# Shaping a minibinder against Csm2, side chain by side chain

Let's begin with a phenylalanine. It sits in a loop between a lysine and an aspartate, at a binding site built mostly from helices. It belongs to our target, the CRISPR system Cms protein Csm2 from Methanobrevibacter, and facing it is a minibinder of 64 residues.

Here is the target: MPNDLKDVENKIKGLKSLKYYEIEEFVKFDGDADKITKQLRNDDIKTSQLRKFFAAVKEIEMYVKDKRVWDDKAKVDFYLLMPKLAYAKGRKVISERFFNLMKITMEKVGSGNKEDTLDDFLRFVQFLEAIVAFFKVNNPGSL

And here is the starting binder: MKLTDKQTIAILIVLLKTMADNEFIANNADDSGEGKRIRREARRIRDAAWPGVLAVKRNWEAHQ

Here is the predicted structure of the unmutated complex.
Amino acid sequence: MPNDLKDVENKIKGLKSLKYYEIEEFVKFDGDADKITKQLRNDDIKTSQLRKFFAAVKEIEMYVKDKRVWDDKAKVDFYLLMPKLAYAKGRKVISERFFNLMKITMEKVGSGNKEDTLDDFLRFVQFLEAIVAFFKVNNPGSL
Amino acid sequence: MKLTDKQTIAILIVLLKTMADNEFIANNADDSGEGKRIRREARRIRDAAWPGVLAVKRNWEAHQ
Repeated sequence: MPNDLKDVENKIKGLKSLKYYEIEEFVKFDGDADKITKQLRNDDIKTSQLRKFFAAVKEIEMYVKDKRVWDDKAKVDFYLLMPKLAYAKGRKVISERFFNLMKITMEKVGSGNKEDTLDDFLRFVQFLEAIVAFFKVNNPGSL
Repeated sequence: MKLTDKQTIAILIVLLKTMADNEFIANNADDSGEGKRIRREARRIRDAAWPGVLAVKRNWEAHQ
């Protein structure tokens, strides 16, 4: 039985940084976001917690697009996303598999050239947007 | 009519972002009169984009 989630995680781990994650890989049907959300379908992921995490990410996006720079505030706000995820996992309102996917993906923001970190973050936003949307596509009653 | 793979990807980038952005907008609108109007409009846009994603999916399935 294929483990699409693990395959996507291994692909992401192999990237120099997240800007090298081609958008078409995760936006297409039978692509990475479609496969992931089908596999996570039965996990205990509270819609409100996914929405809360997504909102925190969108706040950072709005800030960095307004400033047109990845600065110390963006960096701190991004790093503070991990304690938020860990707390949600500890309360069992997101699954361990969702937590691990986010952790693996976020570790690729800033893992390459420093000049690429903003592009890495924006690719993370695009990936998360695709995941949120495909959750709805694959689970019409959620989100 | 068959959409190319490039056309399908381009449409999905736009529609998926539209759905996600308007979900965010709706969830962050306040409870003022203007906030309620913003929430209703964001939900309407999100819900209009959903059938578009389904239509693109049907086109893709029909041409596999």

That phenylalanine is the target's F29, and the binder surrounds it with T8 and L12 from helix 1 and V56, K57 and W60 from helix 2. Helix 1 continues past the target's V27, A133 and F54 toward a charged region around K58 and E129, while helix 2 also meets the target's K136 and V137.

Every structure and every change in binding that follows is computed; none is measured. We compare each mutant with the best design so far, which we call the template, and every edit is in the binder.

## 1. M19H

We start with M19H in helix 1, and computed binding goes up sharply. Methionine only grazes the target's K136, and histidine does the same, so the local contacts don't explain the gain. Elsewhere, the binder's L12, K17 and W50 pick up packing against the target's V27, E129 and A133, respectively. Perhaps the whole binder settles a little differently. H19 goes into the template.

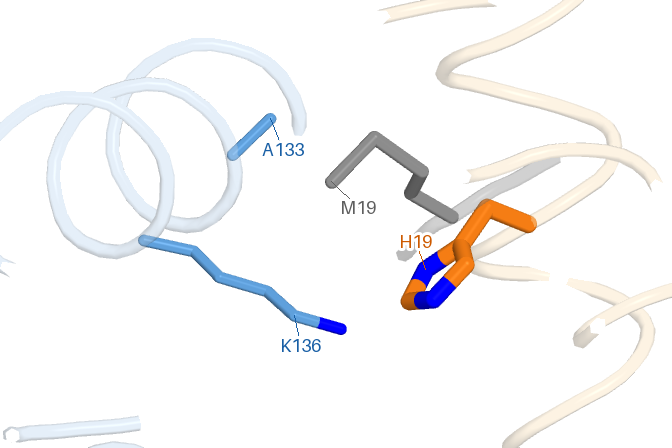
M19H is shown with the old side chain in gray, the new one in orange and the target's A133 and K136 in blue. Throughout, dashed lines are the polar contacts of just the one model drawn; some don't hold up in repeat predictions, and the text doesn't count them.

## 2. I13W

I13W, also in helix 1, comes out far behind in the prediction. Isoleucine rests against the target's I23 and V27; tryptophan keeps V27 but trades I23 for Q126. The binder's L12 gains contacts, while its I9, L16 and W50 each give up some packing. The likely reading is that the big indole fits poorly here and displaces its neighbors. We keep I13.

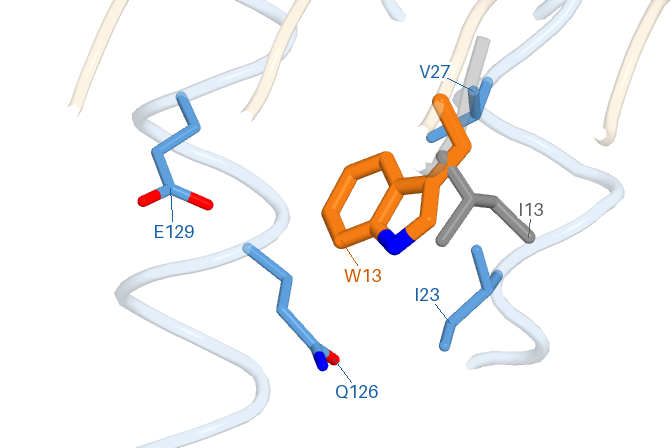
I13W is shown with the target's I23, V27, Q126 and E129.

## 3. A20R

With A20R, computed binding drops steeply. This helix 1 alanine lies against the target's F54 and E129. You might expect arginine to pair with that glutamate, but the mutant can't be placed reliably on the target, so we have no new contacts to read. A positive charge may be unwelcome between the target's nonpolar F54 and its K58.

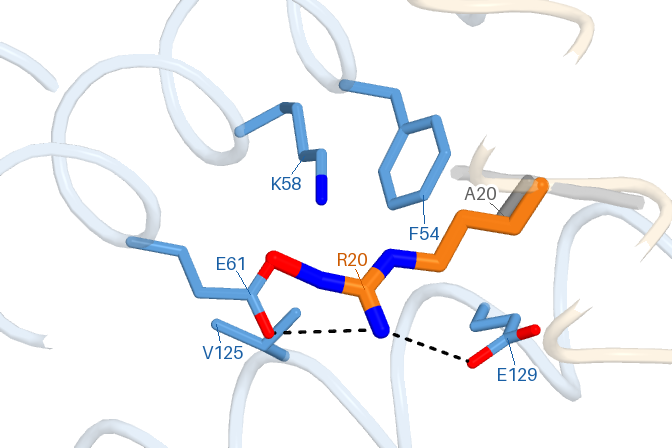
A20R appears among the target's F54, K58, E61, V125 and E129.

## 4. I9A

Shorten a helix 1 side chain with I9A, and computed binding stays about level. Isoleucine touches the target's E24, V27 and K28, whereas alanine reaches only E24. Meanwhile, the binder's D5 forms a salt bridge with the target's K28, and the binder's T8 shifts from the target's F29 to that same lysine. These contacts may offset the loss. The template keeps I9.

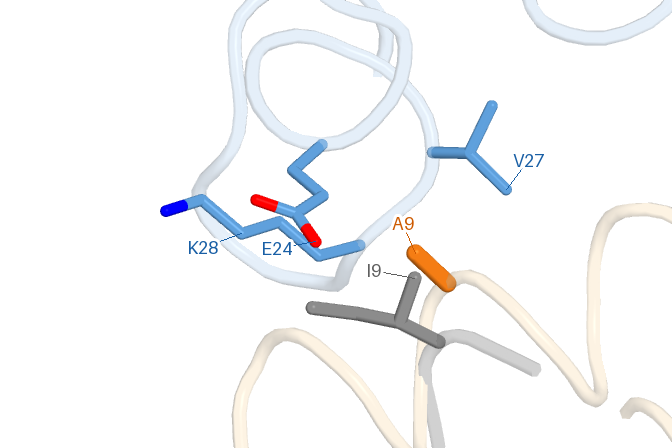
Here is I9A beside the target's E24, V27 and K28.

## 5. W60Y

Over in helix 2, W60Y finishes roughly even with the template in the prediction. Both rings lie against the target's F29 and D30, and tyrosine adds a hydrogen bond to D30. A smaller aromatic seems able to do the same job, with no net benefit from the added bond. W60 stays.

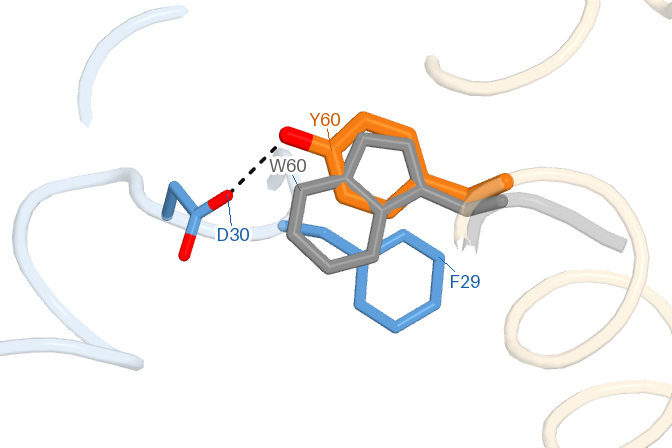
W60Y is drawn with the target's F29 and D30.

## 6. W50Y

The same swap elsewhere in helix 2, W50Y, comes out far behind in the prediction. Tryptophan spans the target's A133, K136 and V137, and tyrosine lets go of A133. The binder's I9 and L12 also leave the target's V27, which the binder's L16 now touches. Being aromatic is apparently not enough at this position, where the full reach of the indole may matter.

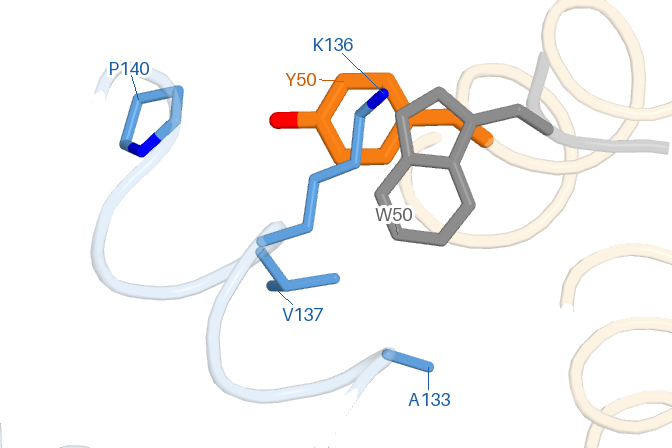
W50Y is shown near the target's A133, K136, V137 and P140.

## 7. W50E

W50E puts an acid at that position, and computed binding goes down a long way. Glutamate still touches the target's K136, but no salt bridge appears, and tryptophan's contacts with A133 and V137 are gone. Offering the lysine an opposite charge seems a poor substitute for covering the nonpolar surface around it.

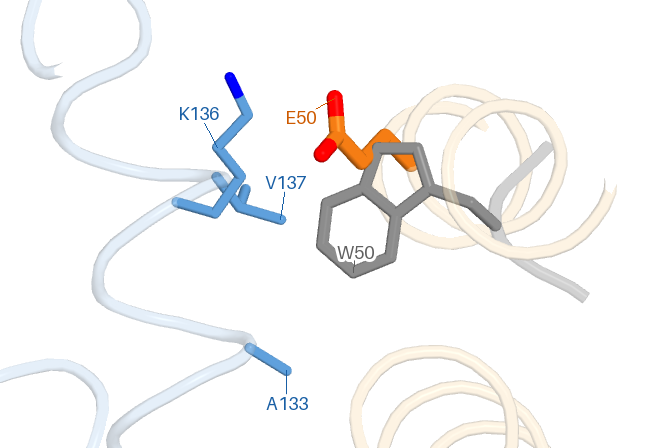
W50E appears with the target's A133, K136 and V137.

## 8. W50D

The shorter acid, W50D, lands far behind in the prediction. Of the target patch that tryptophan covers, aspartate merely brushes V137. Contacts along helix 1 shuffle too, and the binder's K17 loses the salt bridge it makes in the template with the target's E61. Taken together, the replacements at position 50 suggest a need for a broad hydrophobic face.

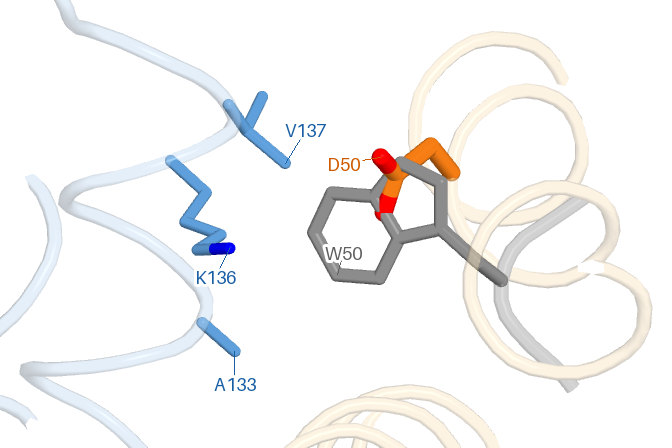
Here is W50D with the target's A133, K136 and V137.

## 9. F24L

Back in helix 1, F24L sends computed binding sharply down. In the template, phenylalanine lies across the target's K58, E59 and M62. With leucine there is no dependable picture of the complex, so we can only infer a reason. A flat ring may cover the methionine and the carbon stems of those charged residues better than a shorter, branched side chain does.

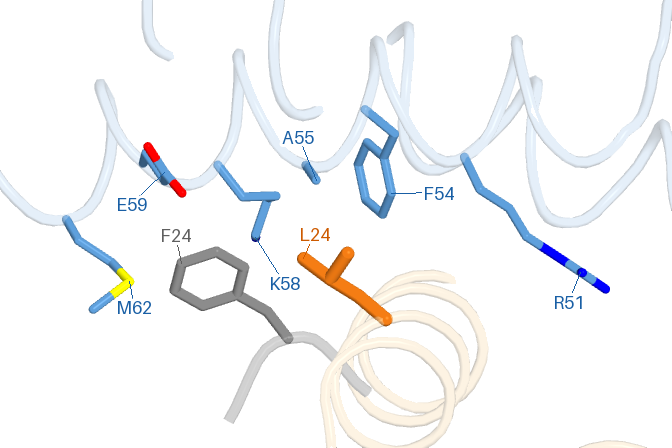
F24L is drawn among the target's R51, F54, A55, K58, E59 and M62.

## 10. K17Y

For K17Y, the prediction puts the mutant far behind. This helix 1 lysine sits near the like charges of the target's K58 and K65, but it also forms salt bridges with the target's E61 and E129. Tyrosine contacts Q126 and E129 and makes a hydrogen bond to the Q126 backbone. That probably fails to repay the lost salt bridges, though packing shifts elsewhere as well.

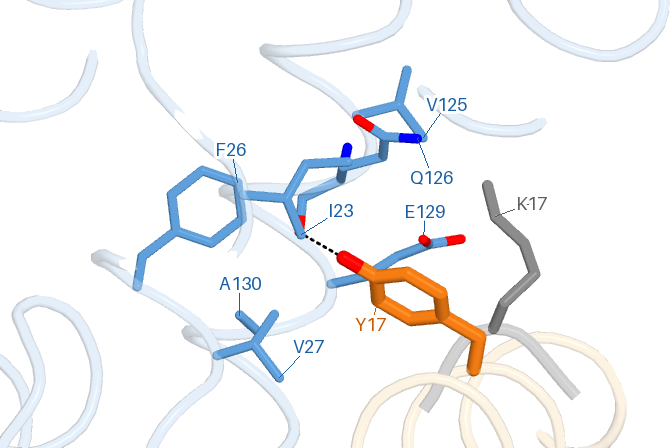
K17Y is shown with target residues including V125, Q126, E129 and A130.

## 11. L12Y

Next is L12Y, and computed binding falls heavily. From helix 1, leucine nestles against V27 and F29 in the target's loop. The tyrosine mutant's position on the target is too uncertain to interpret. Plausibly, a longer, rigid side chain with a polar tip doesn't fit the space that leucine fills.

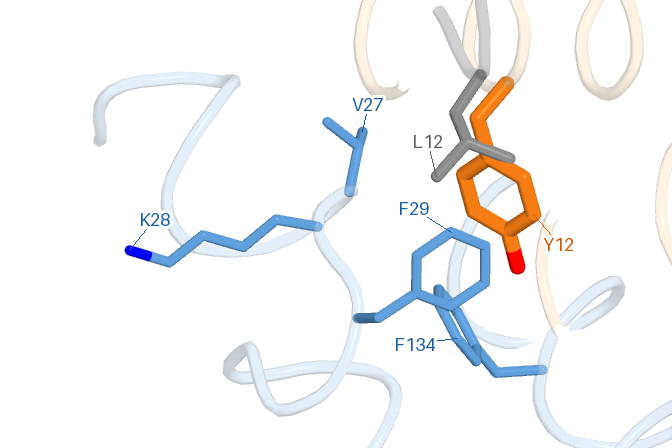
L12Y appears beside the target's V27, K28, F29 and F134.

## 12. I9M

We return to position 9 with I9M, which comes out far behind in the prediction. Methionine keeps isoleucine's contacts with the target's E24 and V27 and loses K28. But remember that alanine loses K28 too, at no apparent cost, so that alone can't explain the result. One possible difference is that the binder's D5 and T8 don't take up the lysine this time.

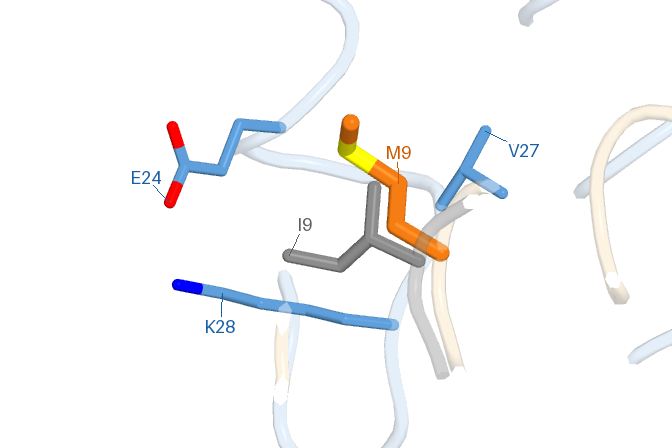
I9M is drawn with the target's E24, V27 and K28.

## 13. W60R

W60R takes computed binding far down. Where tryptophan covers the target's F29 and D30, arginine hardly reaches F29 and makes no salt bridge with D30. Some helix 1 contacts slip as well. Since tyrosine is tolerated here, this stretch of the target's loop appears to prefer an aromatic partner to a flexible, charged one.

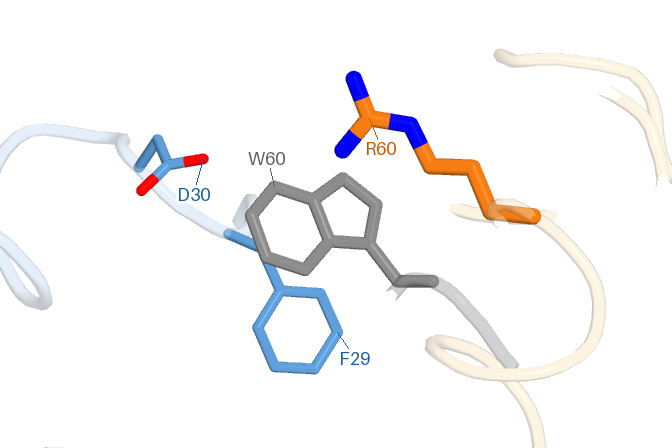
Here is W60R next to the target's F29 and D30.

## 14. L16S

L16S, in helix 1, leaves the mutant far behind in the prediction. Leucine sits over the target's A130 and A133, and with serine no trustworthy bound arrangement emerges. Alanines offer a low, nonpolar surface, and a short, polar side chain probably leaves it uncovered.

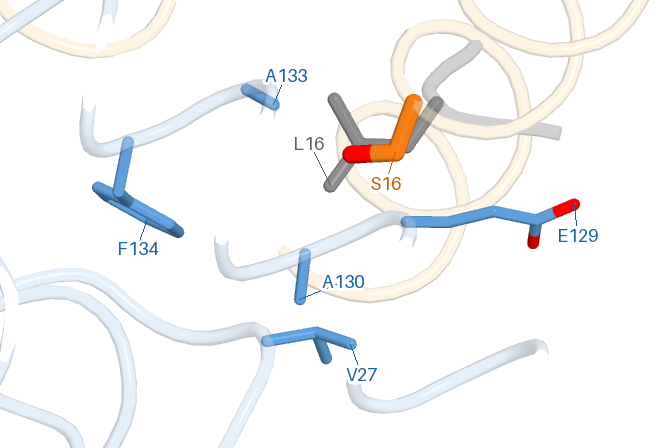
L16S is shown with the target's V27, E129, A130, A133 and F134.

## 15. L16F

Now make that side chain larger with L16F, and computed binding goes up. Phenylalanine keeps the target's A130 and A133 and extends to V27, E129 and F134. The small alanines seem to leave room for a ring that links the target's helix to its loop. Serine, leucine and phenylalanine thus rank in order of nonpolar size. F16 joins H19 in the template.

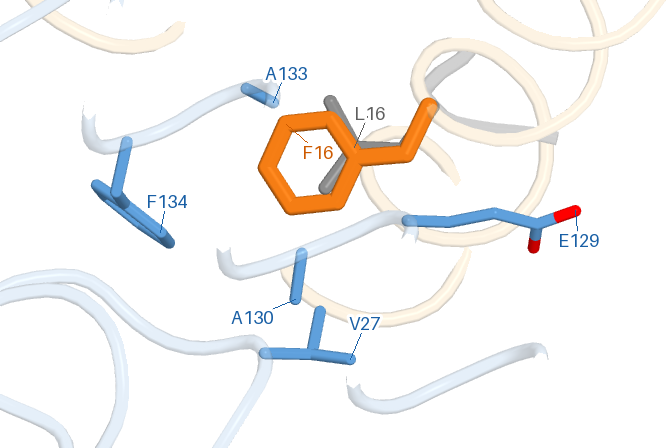
L16F is shown with the target's V27, E129, A130, A133 and F134.

## 16. K57I

On that template, K57I in helix 2 comes out far behind in the prediction. Lysine lies against the target's F29 and V137; isoleucine leaves both for F134. The binder's T8 and L12 also lose the target's F29, although the binder's own E61 now touches it. A short, branched side chain may disturb the way the helices enclose the loop.

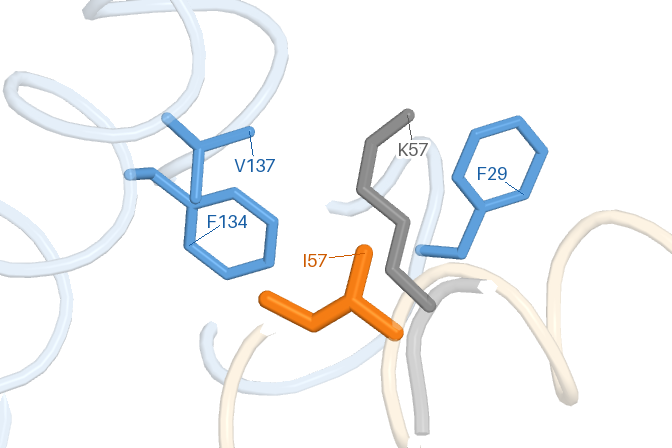
K57I appears with the target's F29, F134 and V137.

## 17. A20F

A20F comes out ahead in the prediction. Phenylalanine retains alanine's contacts with the target's F54 and E129 and adds V132 and A133. The binder gives up some packing at K17 and F24, along with a hydrogen bond that H19 makes in this template to the target's K136. The added nonpolar contact apparently outweighs those losses, which suggests that arginine's trouble here is charge or shape more than bulk. We carry F20 forward.

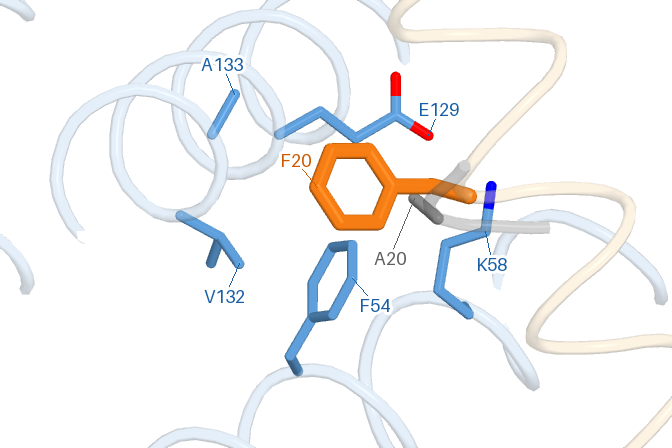
A20F is drawn among the target's F54, K58, E129, V132 and A133.

## 18. K57W

With K57W, computed binding goes down by a wide margin. Tryptophan keeps lysine's contacts with the target's F29 and V137, adds A133 and F134, and makes a hydrogen bond to the V27 backbone. Yet, just as with isoleucine, the binder's T8 and L12 come off the target's F29, and its I9 comes off K28. The local gains seem to come at the expense of helix 1's hold on the loop.

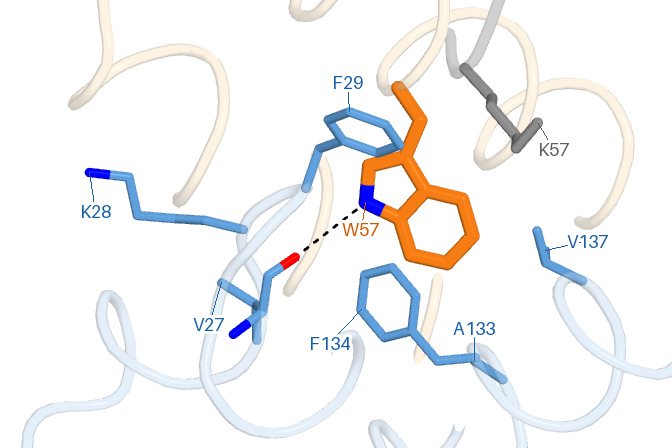
K57W is shown with the target's V27, K28, F29, A133, F134 and V137.

## 19. K57R

K57R leaves computed binding essentially unchanged. Arginine meets the target's F29 and V137 just as lysine does, and the other contacts hold. Set beside isoleucine and tryptophan, this suggests that a long, flexible side chain with a positive tip suits the position. The template keeps K57.

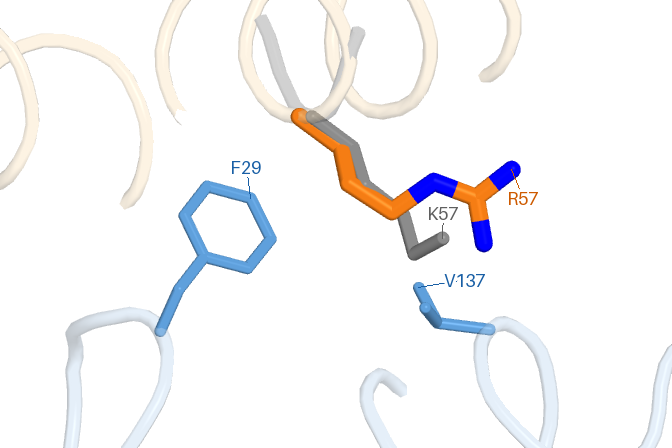
Here is K57R beside the target's F29 and V137.

## What this target wants from a binder

The best design in the series carries M19H/L16F/A20F. It comes out far ahead of the start in the prediction, and its interface is modelled with confidence.

Here is its sequence: MKLTDKQTIAILIVLFKTHFDNEFIANNADDSGEGKRIRREARRIRDAAWPGVLAVKRNWEAHQ

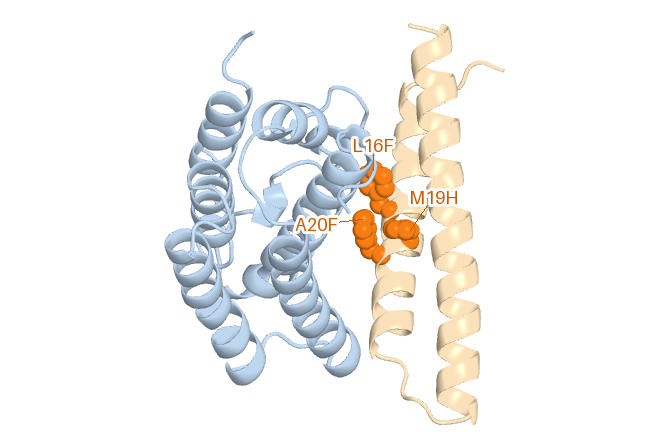
The whole final complex is shown with the target in pale blue, the binder in pale orange and the side chains that differ from the start as orange spheres.

So what do the predictions favor? Along binder helix 1, they favor a row of phenylalanines: F16 over the target's V27, A130, A133 and F134, F20 against its F54 and V132, and F24 across its K58, E59 and M62. Beside these, they favor the aliphatic L12 and I13 near the target's V27, and a lysine at binder position 17 to pair with the target's E61 and E129. Histidine is strongly preferred to methionine at binder position 19, for reasons its own contacts leave unclear.

On helix 2, they favor tryptophan at 50 to span the target's A133, K136 and V137. Around the target's F29, they favor lysine or arginine at binder position 57 and tryptophan or tyrosine at 60.

As for what to avoid in the binder, the predictions argue against bulky rings at 12 and 13, serine at 16, tyrosine at 17, leucine at 24, and the charged replacements tried at 20, 50 and 60. Position 9 accepts isoleucine or alanine, but not methionine. And they warn against judging a side chain by its own contacts alone: tryptophan at 57 touches more of the target, yet helix 1 loses its hold on the target's F29 and computed binding falls.